The target is a bacterial acylphosphatase, and the binder is an 87-residue minibinder.

Target sequence: MKGTRWLFSGRVQGVGFRWTCAERARLLGLDGWVRNLPDGRVEVLAQGPAGLVRQLLDHMKSNPGSIHVDTVTESPEPAEPAEPGFRVRR

Starting binder sequence: MREYTPEELELMDRVDDIVDDLAEEMKKMIKAKNIDIDARMRMFFYAPERIEKIFERSLKEGVSAEKILELIREEAKKLLEEFKKLQ

Folding the sequences together gives this model.
């Protein structure tokens, strides 16, 4: 398993991003979390098979609902013990 | 294009909290009963859009942050009630 961290910029807060991201990640069986940042970005950590992690990214970039992603910054994360499941962090 | 003030960003975060709480309530009802899954899944995925539309309109009209949160909570209650009625 590999962990990937994303920073989403754009119209990503106040538009149900955390709900949409978490439910898609759960359907895909990914572990990790999503949270709003004070600067208006959304941070996501996704852990699981690389193809499914890619599917989550592609879904969020497809601008579902009122979400409009302008940029995504991706960085690898070392595999680390993560709690099972995908959750919204506050 | 639009940049938000720190106050607007805080309001957006509080609106997202209401949306997340609604999602958790809806999921409890999906797990608790085998009801019309298709209708419930459609509403579950479109519910954030209804809340976002009220939020966006209210910001444009200059509605106070306190009143905006009240309107969003009322819409979340309506969504939950509608969700309960799906058979």
């Amino acid at each position: 398993m590999k962990g990937t961290r994303w920073l989403f910029s754009g119209r990503v807060q106040g538009v149900g991003f955390r709900w949409t991201c978490a439910e898609r990640a759960r359907l895909l069986g990914l572990d990790g979390w999503v949270r709003n940042l004070p600067d208006g970005r959304v941070e996501v950590l996704a852990q699981g098979p690389a193809g499914l992690v890619r599917q989550l990214l592609d879904h969020m970039k497809s601008n579902p609902g009122s979400i409009h992603v302008d940029t995504v910054t991706e960085s690898p994360e070392p595999a680390e013990p993560a709690e099972p499941g995908f959750r919204v962090r506050r | 294009m639009r940049e938000y003030t720190p106050e607007e960003l805080e309001l957006m975060d509080r609106v997202d909290d209401i949306v997340d709480d609604l999602a958790e309530e809806m999921k409890k009802m999906i797990k608790a009963k085998n009801i019309d899954i298709d209708a419930r899944m459609r509403m579950f995925f479109y519910a954030p859009e209804r809340i976002e539309k009220i939020f966006e309109r209210s910001l444009k009209e200059g509605v106070s942050a306190e009143k905006i949160l009240e309107l969003i909570r009322e819409e979340a209650k309506k969504l939950l009630e509608e969700f309960k009625k799906l058979q």

Every structure described here, and every gain, loss or tie in binding, is a computational estimate rather than a measurement.

## Trial 1: F44M + E56Q

In simulations of the complex, F44M + E56Q binds about as favorably as the starting design, which remains the incumbent, the best design so far. In the binder's second helix, F44 packs against target W19 and E23, whereas methionine keeps only E23. Binder E56 merely grazes target R11, and glutamine finds no lasting partner. Neither lost contact appears essential here.

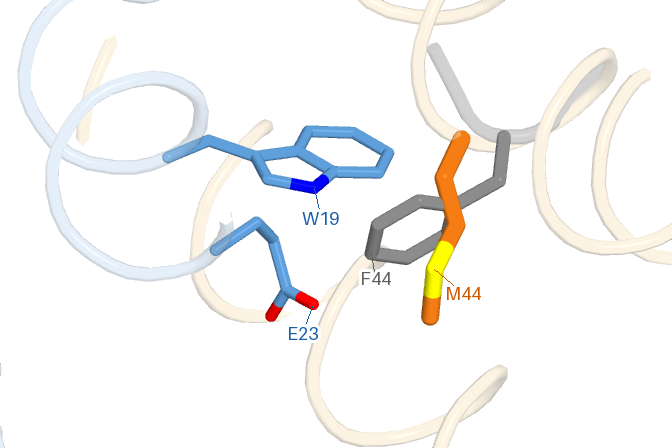
F44M beside target W19 and E23, with the old side chain in gray, the new one in orange and target residues in blue. Throughout, dashed lines are the polar contacts of just the one model drawn; only those that persist from model to model count as bonds in the text.

## Trial 2: L9Y + A23G

For L9Y + A23G, the predicted call is strongly favorable, and the variant becomes the incumbent. Both positions lie in the binder's first helix. L9 only brushes the target's loops, while the larger tyrosine packs against target D39 and G40. Glycine gives up most of A23's contact with target W19, but binder K27 now reaches that ring. Better loop coverage and extra room around the tryptophan are both plausible causes, and this trial cannot separate them.

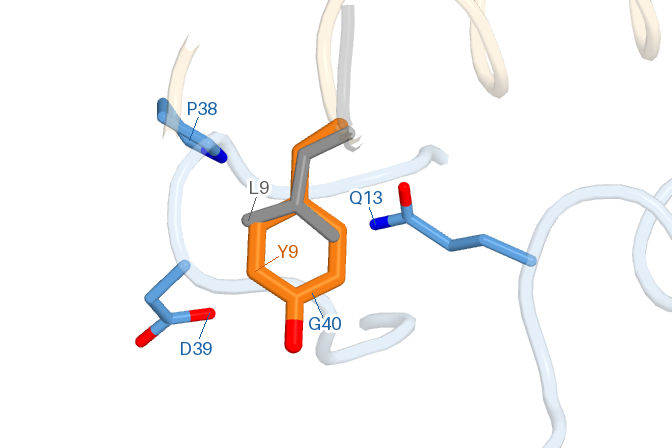
L9Y with target Q13, P38, D39 and G40.

## Trial 3: D13H

With D13H, the interface is predicted to bind far worse. Binder D13, in the first helix, forms a salt bridge with target R18 and a hydrogen bond with target N36. The histidine variant cannot be placed reliably on the target, so its contacts are unknown. A bulkier, mostly neutral ring is probably a poor substitute for a compact carboxylate serving both partners.

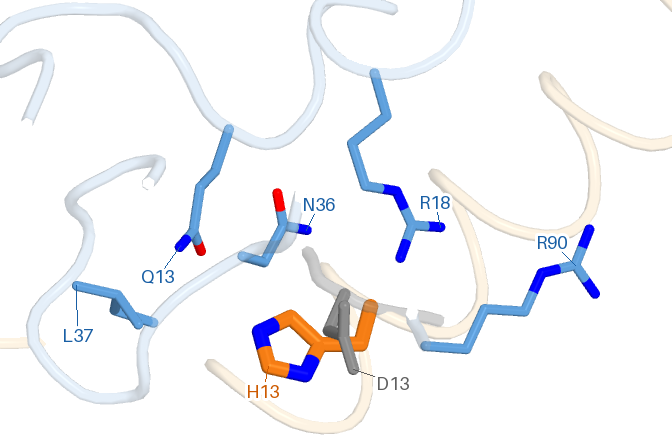
D13H with target Q13, R18, N36, L37 and R90.

## Trial 4: K27V + M43P

K27V + M43P is computed to reduce affinity sharply. Binder K27 lies against target W19 and E23 and pairs with the latter's charge; the short valine only skims target R26. Proline removes binder M43's faint contact with W19 and may distort the second helix. The salt bridge from binder E24 to target R26 also disappears. Either mutation could be responsible.

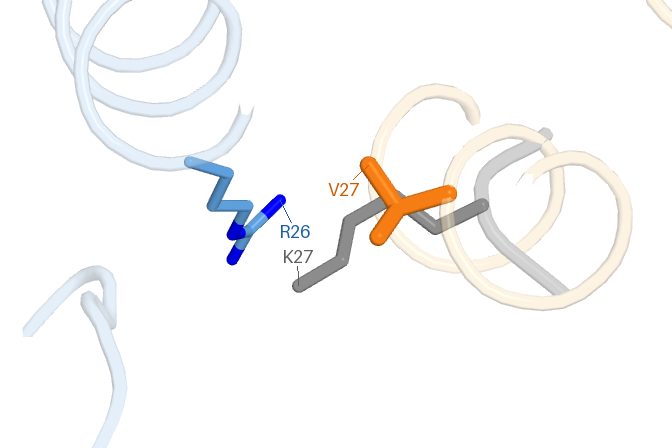
K27V near target R26, with the old binder laid onto the new pose.

## Trial 5: M1Y + M12H

In the modelled complex, M1Y + M12H binds much less favorably than the incumbent. Binder M1, at the chain's start, rests on target D70, and M12, in the first helix, rests on target Q13. The variant yields no trustworthy pose. Rigid rings may fit these spots less well than flexible methionines, but the blame cannot be divided.

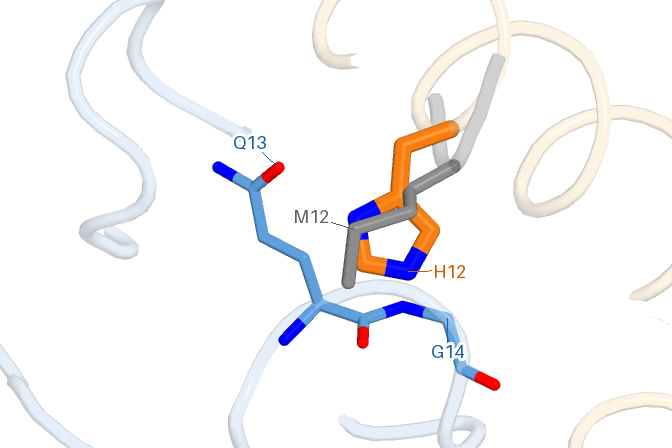
M12H beside target Q13 and G14.

## Trial 6: V19L

The computed verdict on V19L is a large improvement, making this variant the incumbent. In the first helix, binder V19 hardly reaches target G16, whereas the longer leucine packs against target V15. Nearby, binder D16 gains hydrogen bonds to the backbone of target V15 and G16 and packs against target R18.

In acylphosphatases, this loop and arginine cradle the substrate's phosphate. Leucine may seat the helix so that D16's carboxylate can make better use of a site suited to anions.

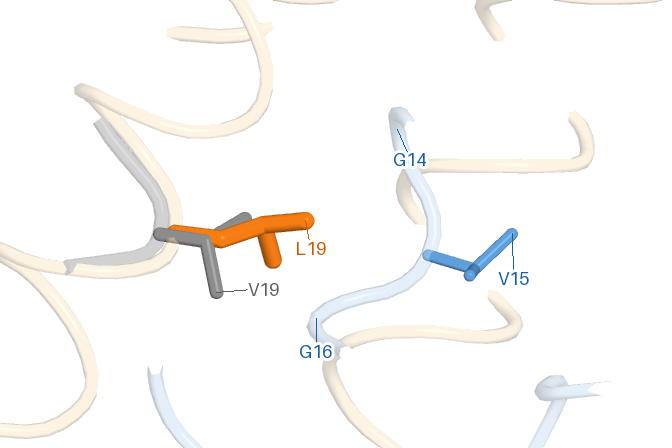
V19L beside target G14, V15 and G16.

## Trial 7: K27R

For K27R, the interface is expected to bind much worse. Arginine preserves binder K27's positive charge but loses its salt bridge with target E23 and its packing on target W19. It still touches E23 and now lies against the positively charged target R26. Binder E24 also loses a hydrogen bond to W19. The position seems to need lysine's shape as well as its charge.

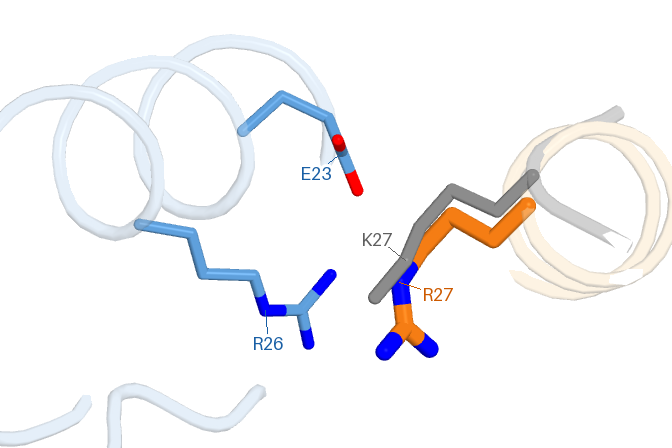
K27R with target E23 and R26, the old binder laid onto the new pose.

## Trial 8: I37H + F45H

I37H + F45H is predicted to be a strongly affinity-reducing change. In the second helix, binder I37 has no lasting target contact, and histidine only grazes target E23 and L27. Binder F45 packs on target G65, and its replacement adds target T20 and P64. Meanwhile, binder D16 loses its hydrogen bond to target G16, and both D16 and binder D20 stop packing on target R18. Those central losses may outweigh the peripheral gains.

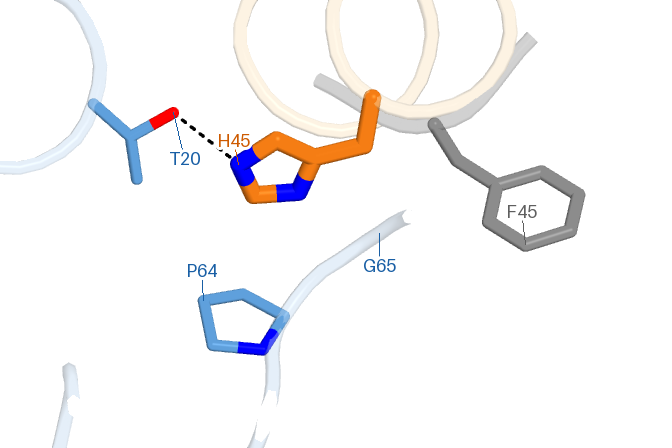
F45H with target T20, P64 and G65.

## Trial 9: E56L

In simulations, E56L binds about as favorably as the incumbent, which stays. Binder E56 forms a salt bridge with target R11 in this design, and leucine makes no steady contact. The bridge appears dispensable, perhaps because binder E52 also pairs with R11 in the incumbent.

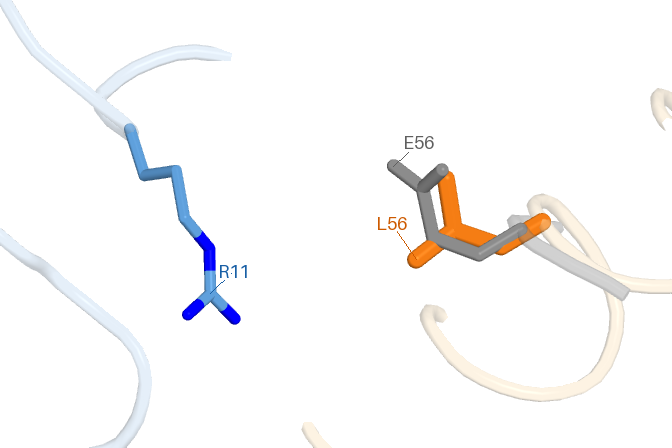
E56L near target R11.

## Trial 10: I37H + P48A

The predicted call for I37H + P48A is neutral, so neither mutation is kept. Binder H37 now packs against target L27, while alanine, like the proline it replaces in the second helix, only brushes target V15. Binder R40 gains a salt bridge with target E23, and binder M41 meets target W19 and T20, as binder D20 and M43 lose their packing on W19. The exchanges may roughly cancel.

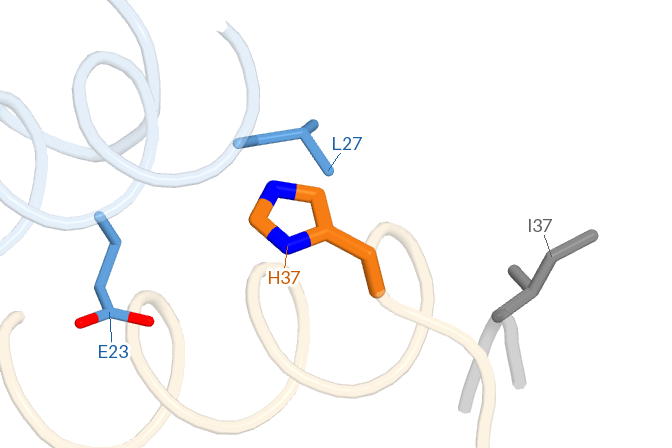
I37H with target E23 and L27, the old binder laid onto the new pose.

## Trial 11: I72V

With I72V, the modelled interface binds much as before, and the incumbent stands. Position 72 lies in the binder's third helix, where neither side chain makes steady contact with the target. Removing a methylene group here is apparently tolerated.

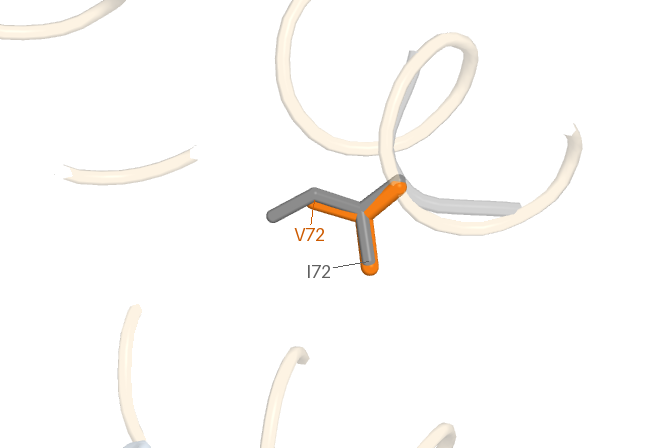
I72V, with no target residue close enough to draw.

## Trial 12: I37H

Alone, I37H is computed to lower affinity greatly. Neither side chain holds a target contact, yet binder D16 and D20 lose packing on target R18, and D20 loses it on target W19. The effect seems indirect. This mutation could account for the loss in trial 8, but the contacts do not explain why it is tolerated alongside P48A.

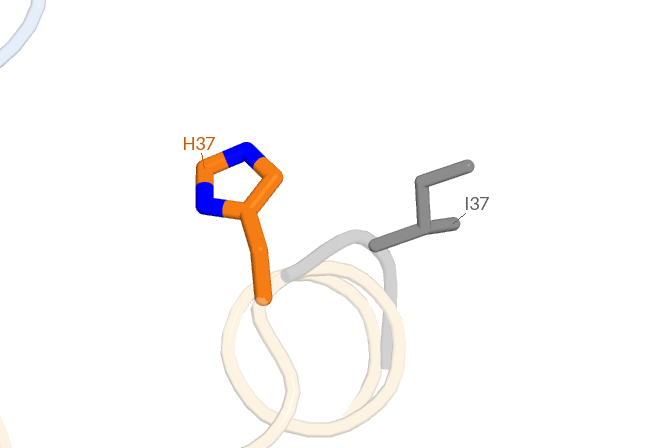
I37H, with the old binder laid onto the new pose and no target residue near enough to draw.

## Trial 13: D13N + E56D

In the simulated complex, D13N + E56D binds far less favorably than the incumbent. Asparagine keeps binder D13's hydrogen bond to target N36 but cannot form its salt bridge with target R18. Binder D16 and D20 also lose their packing on R18. Since binder D56 still pairs with target R11, and position 56 has tolerated larger changes, the missing charge at 13 is the likelier cause.

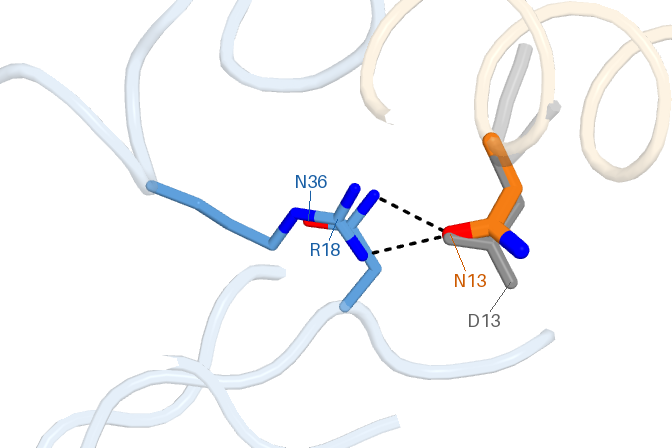
D13N with target R18 and N36.

## Trial 14: D17N + F45H

For D17N + F45H, the computed call is strongly unfavorable. In the first helix, binder D17's salt bridge with target R18 becomes a hydrogen bond, and the asparagine also contacts target R90. Binder H45 loses the phenylalanine's contact with target G65, and binder L19 moves from target V15 to W19. Less negative charge around R18 may matter, although neither mutation is tested alone.

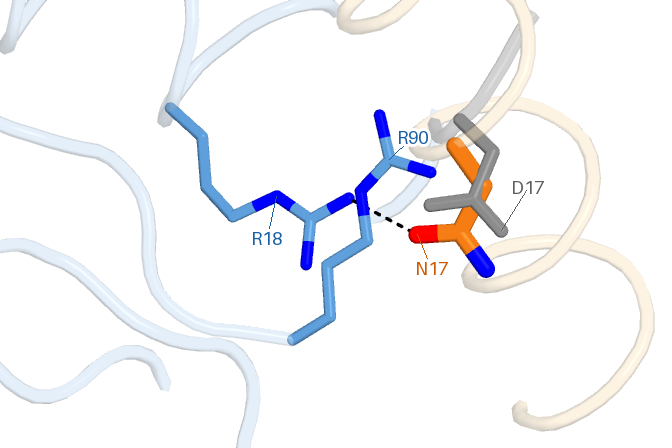
D17N with target R18 and R90.

## Trial 15: D13N + R57K

With D13N + R57K, the interface is predicted to bind worse. Binder N13 again keeps the hydrogen bond to target N36 without the bridge to target R18. Neither arginine nor lysine at position 57, in the second helix, holds a target contact. The loss is milder than in trial 13, but both results point to a need for D13's charge.

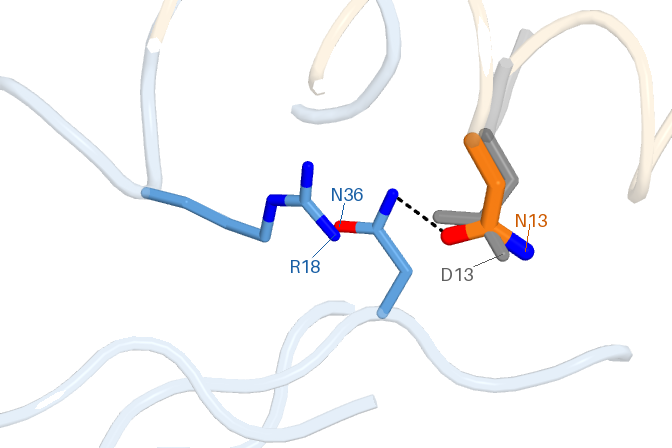
D13N beside target R18 and N36.

## Trial 16: Y9Q + D20M

Y9Q + D20M is expected to weaken binding severely. It removes the binder's ring against target D39 and G40, along with a first-helix aspartate that bridges to target R18 and packs on R18 and W19. No reliable pose emerges, so the new contacts are unknown, and either loss could be the cause.

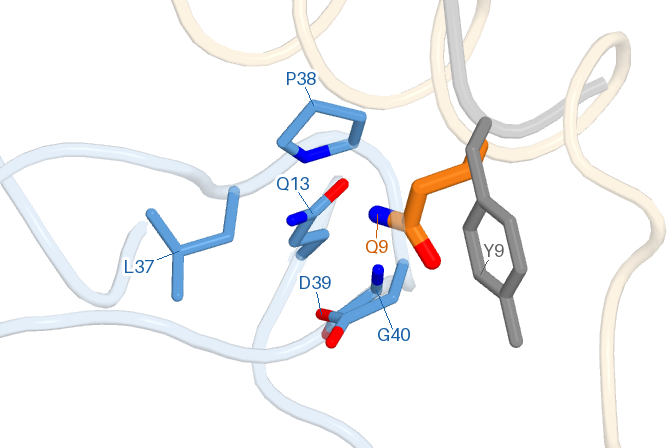
Y9Q with target Q13, L37, P38, D39 and G40, the variant laid onto the earlier design's pose.

## Trial 17: D20W

In simulations, D20W binds much less favorably than the incumbent. Tryptophan keeps binder D20's packing on target R18 and W19 and extends to target A22, R26 and V88, but it gives up the salt bridge with R18. Covering more surface apparently cannot replace that charge, consistent with the result for the variant containing D20M.

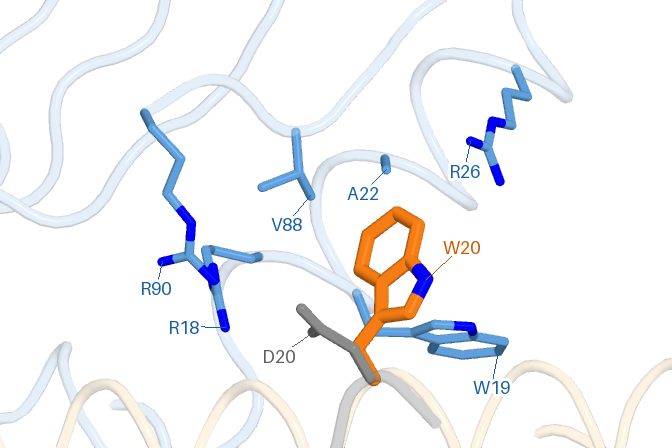
D20W with target R18, W19, A22, R26, V88 and R90.

## Trial 18: R2H

The predicted effect of R2H is neutral, and the incumbent is retained. Binder R2, in the loop before the first helix, packs on target D39, while histidine finds no steady partner. This peripheral contact seems to contribute little.

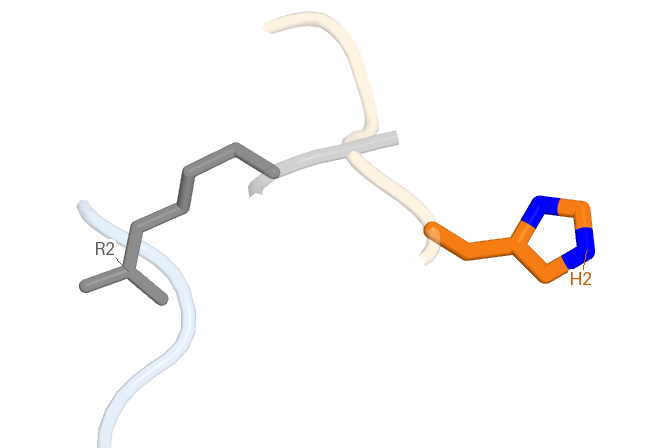
R2H, with the old binder laid onto the new pose and no target residue within drawing range.

## What the target wants

The best design overall carries L9Y + V19L + A23G. It has a confidently modelled interface and is predicted to bind far better than the starting design.

Final binder sequence: MREYTPEEYELMDRVDDILDDLGEEMKKMIKAKNIDIDARMRMFFYAPERIEKIFERSLKEGVSAEKILELIREEAKKLLEEFKKLQ

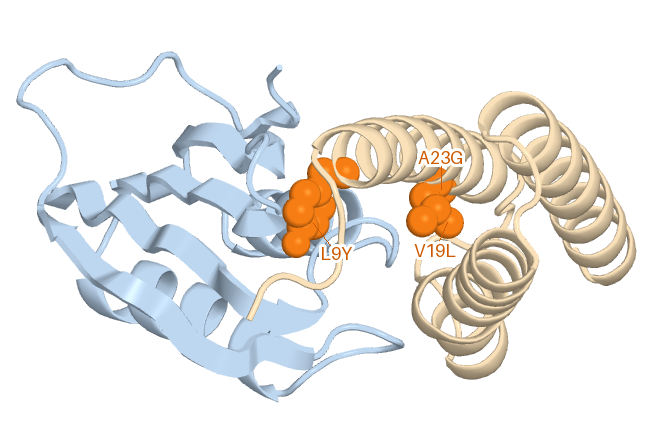
The final complex, with the target in pale blue, the binder in pale orange and side chains that differ from the start as orange spheres.

The predictions favor a first helix that brings compact, negatively charged side chains to target R18 and the adjoining loop. Binder D13, D17 and D20 form salt bridges with R18, while D16 hydrogen-bonds to the backbone of target G14, V15 and G16. Single mutations support keeping D13 and D20; the case for D17 rests on a paired change, and that for D16 on contacts alone.

Around these charges, the models favor a close fit: leucine at binder position 19 against target V15, and tyrosine at 9 against target D39 and G40, together with glycine at 23. Lysine suits position 27, where it packs on target W19 and pairs with target E23. Binder M43 and F44 add nonpolar cover for W19, while positions 2, 56 and 72 tolerate the changes tried.

The predictions argue against neutralizing the aspartates around target R18, trading their charge for bulk, or putting arginine at binder position 27 beside target R26. They also discourage I37H on its own, even though that position makes no steady contact with the target in the best design.